# Reviewing a minibinder against a clostridial DUF3870 protein

The surface that the binder covers on this DUF3870 domain-containing protein from Clostridia spans strand, loop and helix. It combines aliphatic side chains and tyrosines with a number of arginines and acidic residues.

Target sequence: MKGEGTISRTVFLAGHAVLPQGMAAKGLYEHIAIVVEIDKRYGVVIDARCTLVTDLANKVVQDLLRGYCIHDGVEEAIANVIERYHGAAKNAIIAALKDLYREYIKYKNTK

The binder is a helical miniprotein of 81 residues.

Starting sequence: PVEEYERRFEELMKPVTTLEEKKAKAEQLMDLFKALNADPEYKEWLEEAKRNGEVKETLQDKAVRRLRVLADEIEEMEANQ

Folding the sequences together gives this model.
Amino acid sequence: MKGEGTISRTVFLAGHAVLPQGMAAKGLYEHIAIVVEIDKRYGVVIDARCTLVTDLANKVVQDLLRGYCIHDGVEEAIANVIERYHGAAKNAIIAALKDLYREYIKYKNTK
Amino acid sequence: PVEEYERRFEELMKPVTTLEEKKAKAEQLMDLFKALNADPEYKEWLEEAKRNGEVKETLQDKAVRRLRVLADEIEEMEANQ
Repeated sequence: MKGEGTISRTVFLAGHAVLPQGMAAKGLYEHIAIVVEIDKRYGVVIDARCTLVTDLANKVVQDLLRGYCIHDGVEEAIANVIERYHGAAKNAIIAALKDLYREYIKYKNTK
Repeated sequence: PVEEYERRFEELMKPVTTLEEKKAKAEQLMDLFKALNADPEYKEWLEEAKRNGEVKETLQDKAVRRLRVLADEIEEMEANQ
């Protein structure tokens, strides 16, 4: 019996975007990444993490994406960000979601 | 609508034994995810419930766990055909 069956059933994908100039004031992060673990069979986000520096911002991204059906596109996730996230990284999060969807489509097309 | 979503999820938690039944439940979980993610009234309710300390684990969190169990079972059964 293989002990790590869940590895073969999920994939990790990431979307990236440039942060607004003011948010990179310390010069450490010029980009945001949203990394998701996705169920291969159903296209549902199992877990998500964002490279924003605060636990609260990362939790907001996790709450928006856990259980999200990326197979159907990211338009509803984007609408949720617009409605619920009013921080300076809002547009970067939206761009990273669009980039993530492009990566998902590339992944699906190579299987 | 929250009570309706909770009822739908409780039905999806009921155990089933055949591969076809497990696949059907997984598809119904996918429909539930779509409905939850698209419903602004549910999202408003959830934010209020979290602010009030009434929800620690969301229905989405529970549904992800259930889907992983079903997906693992489906993969195992297909591999043993």

All structures and outcomes here are computed, and none has been tested experimentally. Each mutant is built on the baseline, the best design so far, and compared with it. The first baseline is the starting design, which has no reliable placement on the target.

## 1. A26V, K34R and I74P

Together, A26V, K34R and I74P are predicted to be neutral and are not kept. This mutant does settle on the target: binder Val26 lies against target Phe12, while binder Arg34 touches Thr51 and hydrogen-bonds to the Cys50 backbone. Binder Pro74 makes no lasting contact. The contacts leave the lack of improvement unexplained.

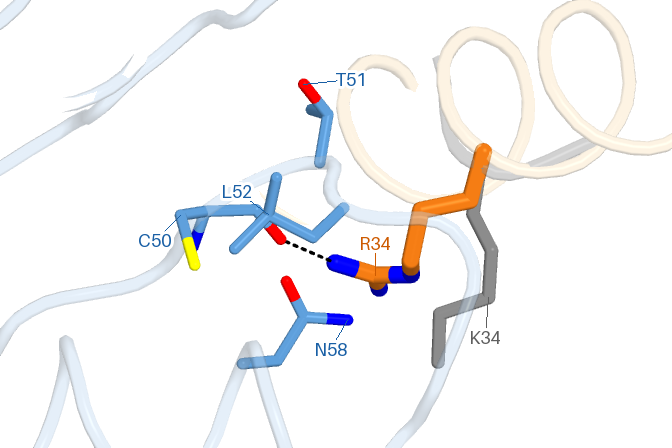
K34R near target Cys50, Thr51, Leu52 and Asn58, with the old side chain overlaid in gray, the new one in orange and target residues in blue. These views use one predicted model apiece and draw its polar contacts as dashes; only those that persist from model to model count as bonds in the text.

## 2. E27V and N37H

The helix 2 substitutions E27V and N37H are expected to hurt and are dropped. One removes a charge and the other replaces an amide with a ring, but neither mutant nor baseline docks reliably, so contacts offer no explanation.

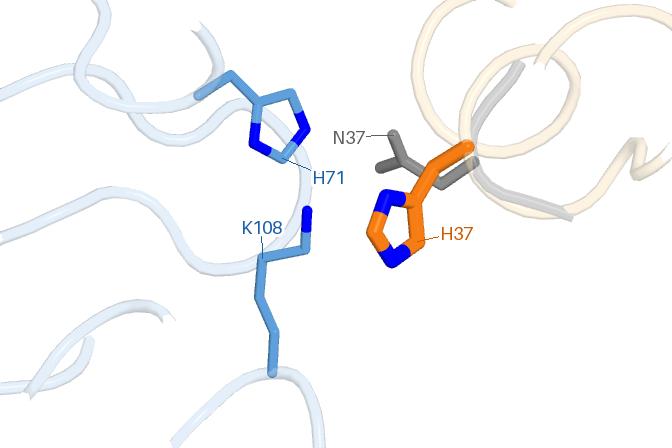
N37H with target His71 and Lys108.

## 3. K23Q and I74R

With K23Q and I74R, predicted binding is weaker, and the starting design remains the baseline. Binder helix 2 loses a positive charge, and helix 4 gains one in place of a hydrophobic side chain. The placement is still too uncertain to interpret.

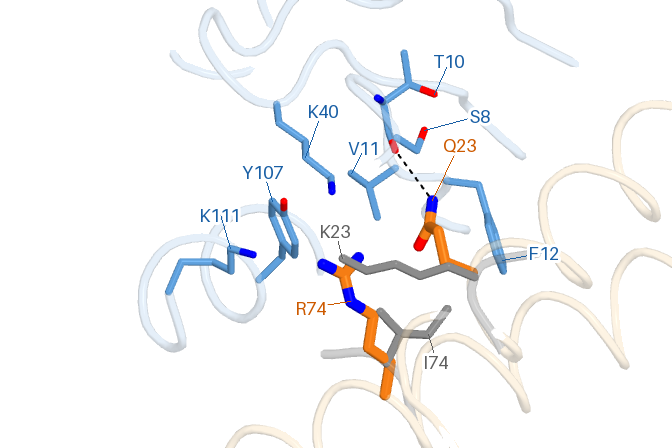
I74R and K23Q with target residues including Thr10, Phe12, Lys40 and Tyr107.

## 4. A63G and D72S

A63G and D72S, both in helix 4, are predicted to be beneficial and enter the baseline. The binder now has a defined position, with its Ser72 against target Arg9, while its Gly63 has no consistent partner. Smaller side chains may let the helix sit more comfortably, but the two effects cannot be separated.

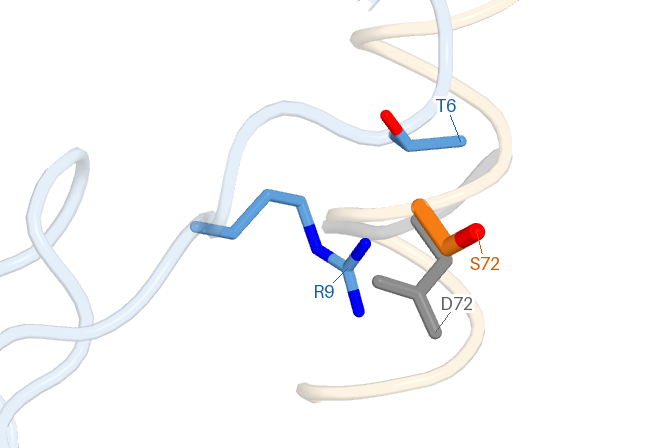
D72S beside target Thr6 and Arg9.

## 5. K43F

Predicted affinity is higher with K43F alone, and it is carried forward. In helix 3, binder Lys43 forms a salt bridge with target Glu76 and a hydrogen bond to Asn80. Phenylalanine gives these up to rest against target Leu64, Asn80 and Arg84, and binder Asn37 gains a backbone hydrogen bond to target Asn80. The ring probably suits this patch because it can cover leucine and the aliphatic part of arginine, whereas exposed polar pairs must compete with water.

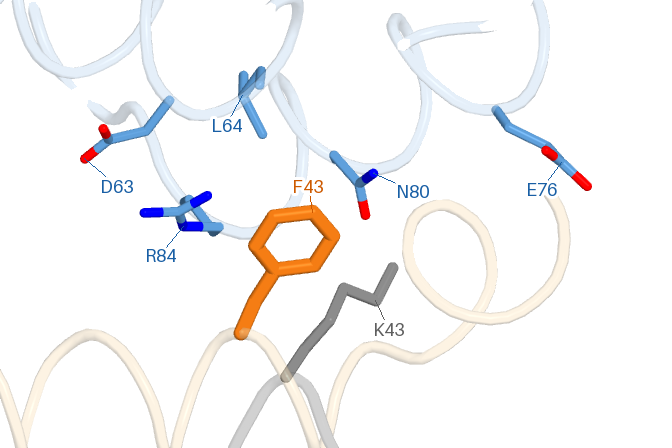
K43F among target Asp63, Leu64, Glu76, Asn80 and Arg84.

## 6. M30F, Q60Y and D61Y

Combining M30F, Q60Y and D61Y makes predicted binding far weaker, so the baseline stands. There, binder Met30 fits against target Tyr42, Val44 and Cys69. Binder Gln60 touches target Arg66, with which binder Asp61 forms a salt bridge. The mutant has no dependable placement. Crowding by three aromatic rings and loss of the charge pair are both plausible causes.

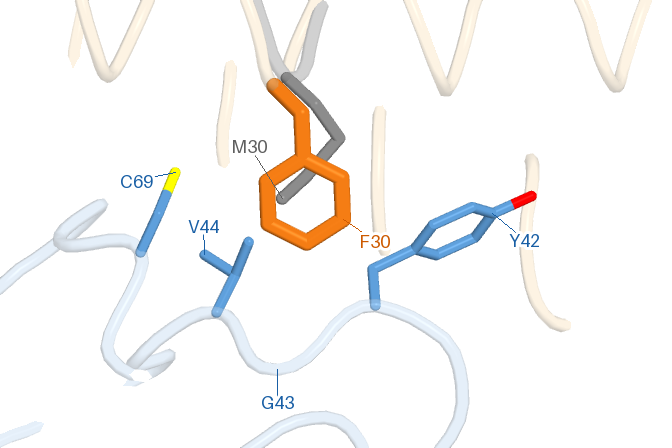
M30F overlaid near target Tyr42, Gly43, Val44 and Cys69.

## 7. F43K and E75D

The reversion F43K, paired with E75D, is predicted to be deleterious, and neither is kept. Binder Lys43 hydrogen-bonds to target Asn80, but the ring's packing with Leu64, Asn80 and Arg84 disappears, as does the backbone hydrogen bond of binder Asn37. At binder position 75, simple contact with target Arg9 becomes salt bridges with Arg9 and Arg41. Given mutant 5, losing the phenylalanine is the likelier cause.

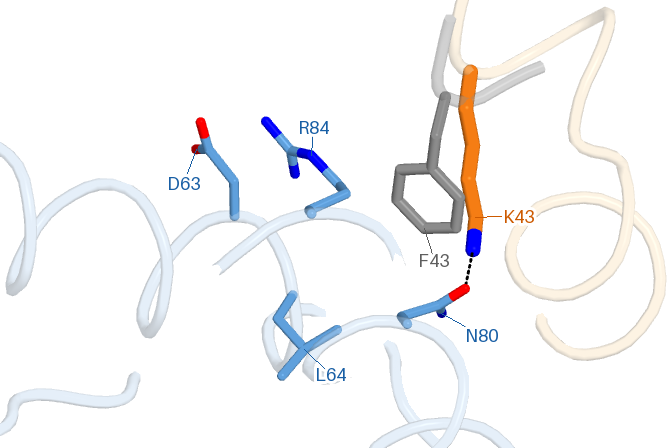
F43K with target Asp63, Leu64, Asn80 and Arg84.

## 8. V64F and A71H

V64F and A71H are expected to hurt badly and are discarded. In the baseline, binder Val64 meets target Ile46, and binder Ala71 just grazes Asp39, Tyr42 and Arg9 of the target. With both enlarged, the binder no longer docks convincingly, suggesting that at least one site lacks room for a ring.

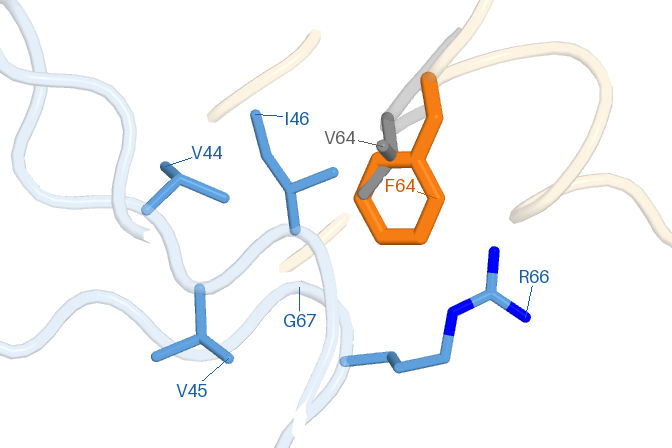
V64F near target Val44, Val45, Ile46, Arg66 and Gly67.

## 9. F33M and S72E

Predicted affinity is lower with F33M and S72E, leaving the baseline unchanged. Binder Phe33 covers target Val44 and Gly67, which methionine only brushes. A flat ring may fit better over the backbone that glycine exposes. Binder Glu72 retains serine's contact with target Arg9 and reaches Lys2, but binder Arg68 loses its salt bridge to target Glu37. Either substitution could be responsible.

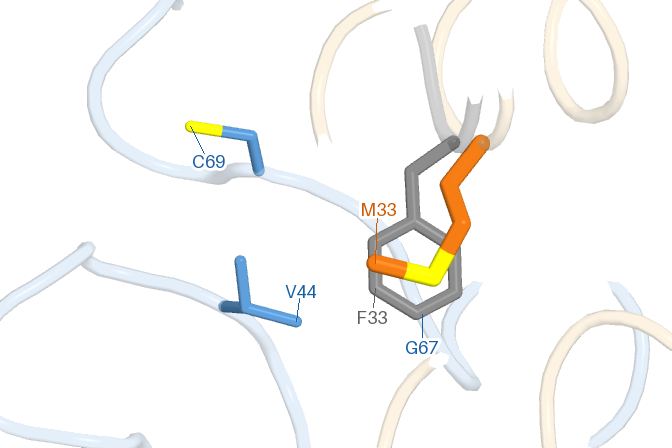
F33M beside target Val44, Gly67 and Cys69.

## 10. A26S

On its own, A26S weakens predicted binding and is not adopted. Like the binder's alanine, serine sits against target Tyr42, and it even adds a hydrogen bond to it. That bond may not repay the cost of stripping water from the hydroxyl, which suggests a preference for a nonpolar side chain.

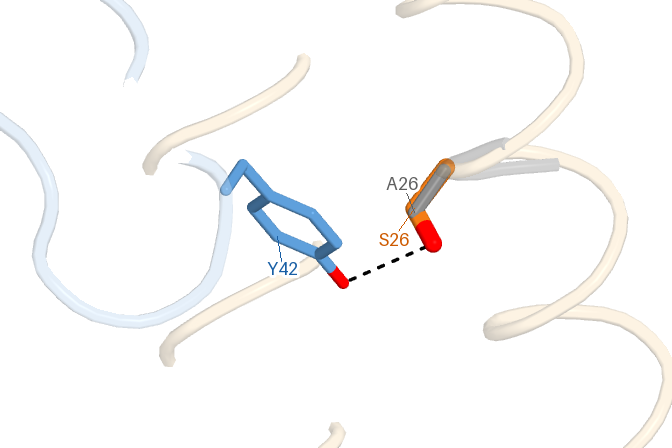
A26S next to target Tyr42.

## 11. V64I and L67Y

The pair V64I and L67Y is predicted to be deleterious and is set aside. Binder Ile64 keeps valine's contact with target Ile46. Where binder Leu67 touches target Tyr42 and Val44, tyrosine also reaches Ile46 and Asp39, hydrogen-bonding to the latter.

Elsewhere, binder Ala26 and Met30 part from target Tyr42 and Cys69 respectively, and binder Asn37 loses its hydrogen bond to the target's Gly67 backbone. Target Asp63 gains contact with binder Phe43 but comes close to the like charge of binder Glu47. The binder appears to shift, perhaps at a cost exceeding the local gain.

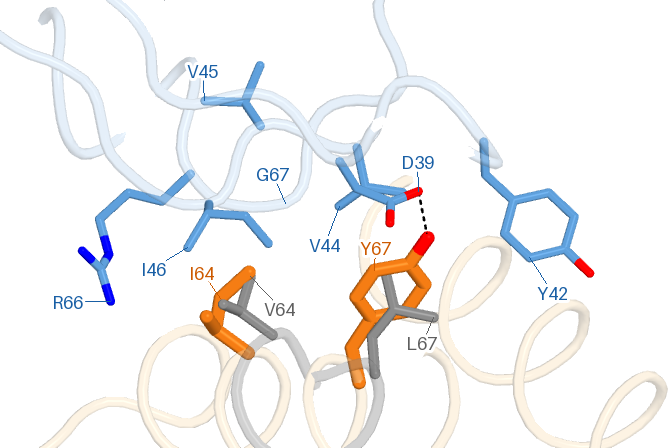
L67Y and V64I with target residues including Asp39, Tyr42, Val44 and Ile46.

## 12. A26V and R65E

A26V with R65E is expected to help, and this mutant becomes the baseline. Binder Val26 takes over alanine's contact with target Tyr42, offering more nonpolar surface. Binder position 65 has no stable target contact before or after, although the charge reversal could act at a distance. Neither substitution can be credited alone. The gain comes despite binder Met30, Arg68 and Glu75 losing packing with target Cys69, Ile46 and Arg9 respectively.

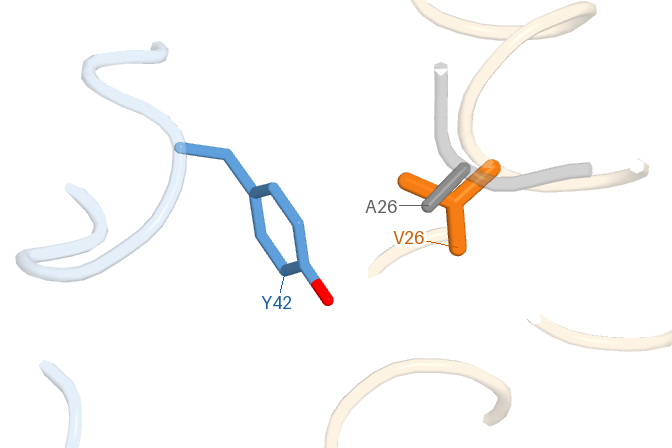
A26V next to target Tyr42.

## 13. F33L and K34L

Predicted affinity is much lower with F33L and K34L, and both are rejected. In the baseline, binder Phe33 lies over target Val44 and Gly67, while binder Lys34 runs alongside target Cys69 and forms a salt bridge with target Asp72. Leucines supply neither the flat ring nor the charge, and either loss may explain why the placement becomes uncertain.

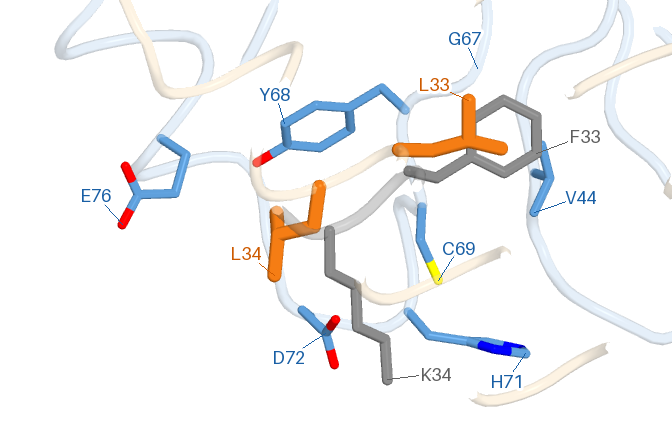
F33L and K34L with target residues including Val44, Gly67, Cys69 and Asp72.

## 14. F33I and E76D

F33I and E76D are predicted to be strongly deleterious, so the baseline holds. Binder Ile33 still touches target Gly67 but no longer Val44. Nearby, binder Lys34 leaves target Cys69, and binder Asn37 loses both target Tyr68 and the Gly67 hydrogen bond. Binder Asp76, unlike the glutamate it replaces, forms a salt bridge with target Arg9, which binder Ser72 also engages.

These gains do not compensate. Mutants 9, 13 and 14 together suggest that Phe33 supports this part of helix 2, although each carries a second substitution.

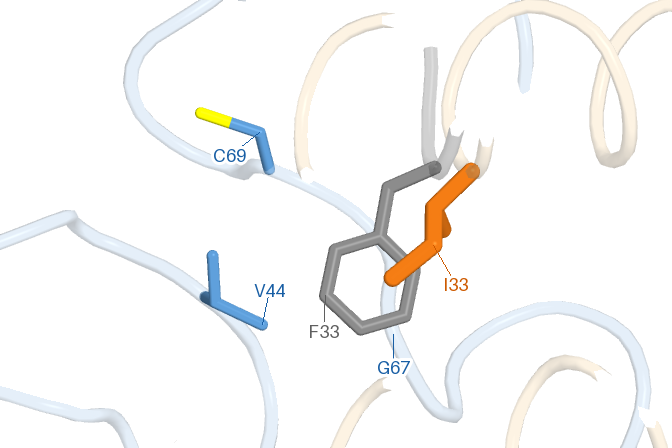
F33I beside target Val44, Gly67 and Cys69.

## 15. E44H and E75Q

With E44H and E75Q, predicted binding is weaker, and neither is retained. Binder position 44 has no persistent target contact in either form. Binder Gln75 makes a hydrogen bond to target Arg9 where glutamate makes a salt bridge. The lost charge pair is a plausible cause, apparently outweighing new contact between binder Ala71 and target Tyr42.

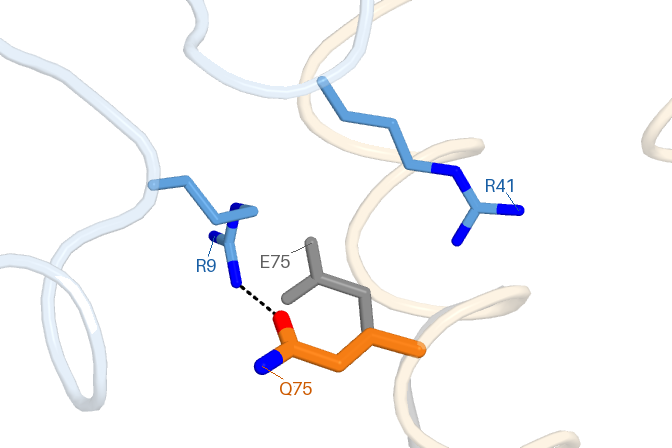
E75Q with target Arg9 and Arg41.

## 16. F9L, E47A and L67F

F9L, E47A and L67F together raise predicted affinity and are kept. Binder Phe67 extends leucine's contacts with target Tyr42 and Val44 to include Asp39 and Ile46, without the hydroxyl that tyrosine must accommodate in mutant 11. Binder Ala47 gives up glutamate's salt bridge and scarcely reaches target Arg84, while binder position 9 has no steady partner either way.

Binder Arg68 regains target Ile46, and binder Asn37 loses its hydrogen bond to target Gly67. The broader packing of Phe67 is a reasonable explanation for the gain, but no mutant isolates it.

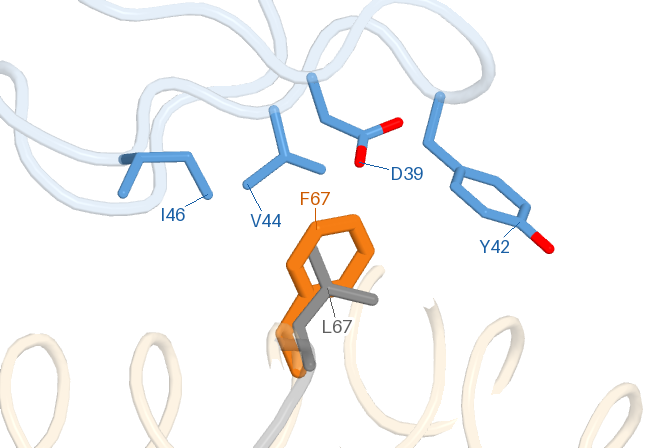
L67F among target Asp39, Tyr42, Val44 and Ile46.

## The final design

Mutant 16 is the best design overall, with a confidently modelled interface and far stronger predicted binding than the start. It carries F9L, A26V, K43F, E47A, A63G, R65E, L67F and D72S.

Final sequence: PVEEYERRLEELMKPVTTLEEKKAKVEQLMDLFKALNADPEYFEWLAEAKRNGEVKETLQDKGVERFRVLASEIEEMEANQ

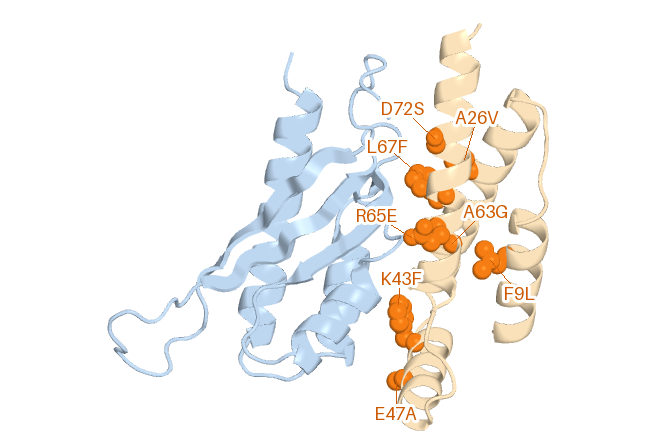
The whole final complex, with the target in pale blue, the binder in pale orange and side chains that differ from the start as orange spheres.

## What this target wants from a binder

The predictions favor nonpolar coverage of target Tyr42, Val44, Ile46 and Gly67. Binder helix 2 supplies a small hydrophobic residue at 26, methionine at 30 and phenylalanine at 33, while helix 4 supplies valine at 64 and phenylalanine at 67. The best-isolated gain is binder Phe43, on a second patch formed by target Leu64, Asn80 and Arg84. Beside it, binder Asn37 links target Tyr68 and Asn80.

Around these patches, the favored design pairs opposite charges: binder Asp61, Glu75 and Glu78 meet target Arg66, Arg9 and Arg41 respectively, and binder Lys50 meets target Asp63. Binder Lys23 remains near the like charge of target Arg41, and replacing it alone is untested.

On the binder, the predictions argue against serine at 26 and lysine at 43. Less certainly, because the substitutions come in groups, they disfavor replacing Phe33, placing rings at 30, 64 or 71, using tyrosine at 67, and removing the charges at 34, 61 or 75. In these models, an added hydrogen bond or salt bridge repeatedly fails to make up for lost nonpolar packing.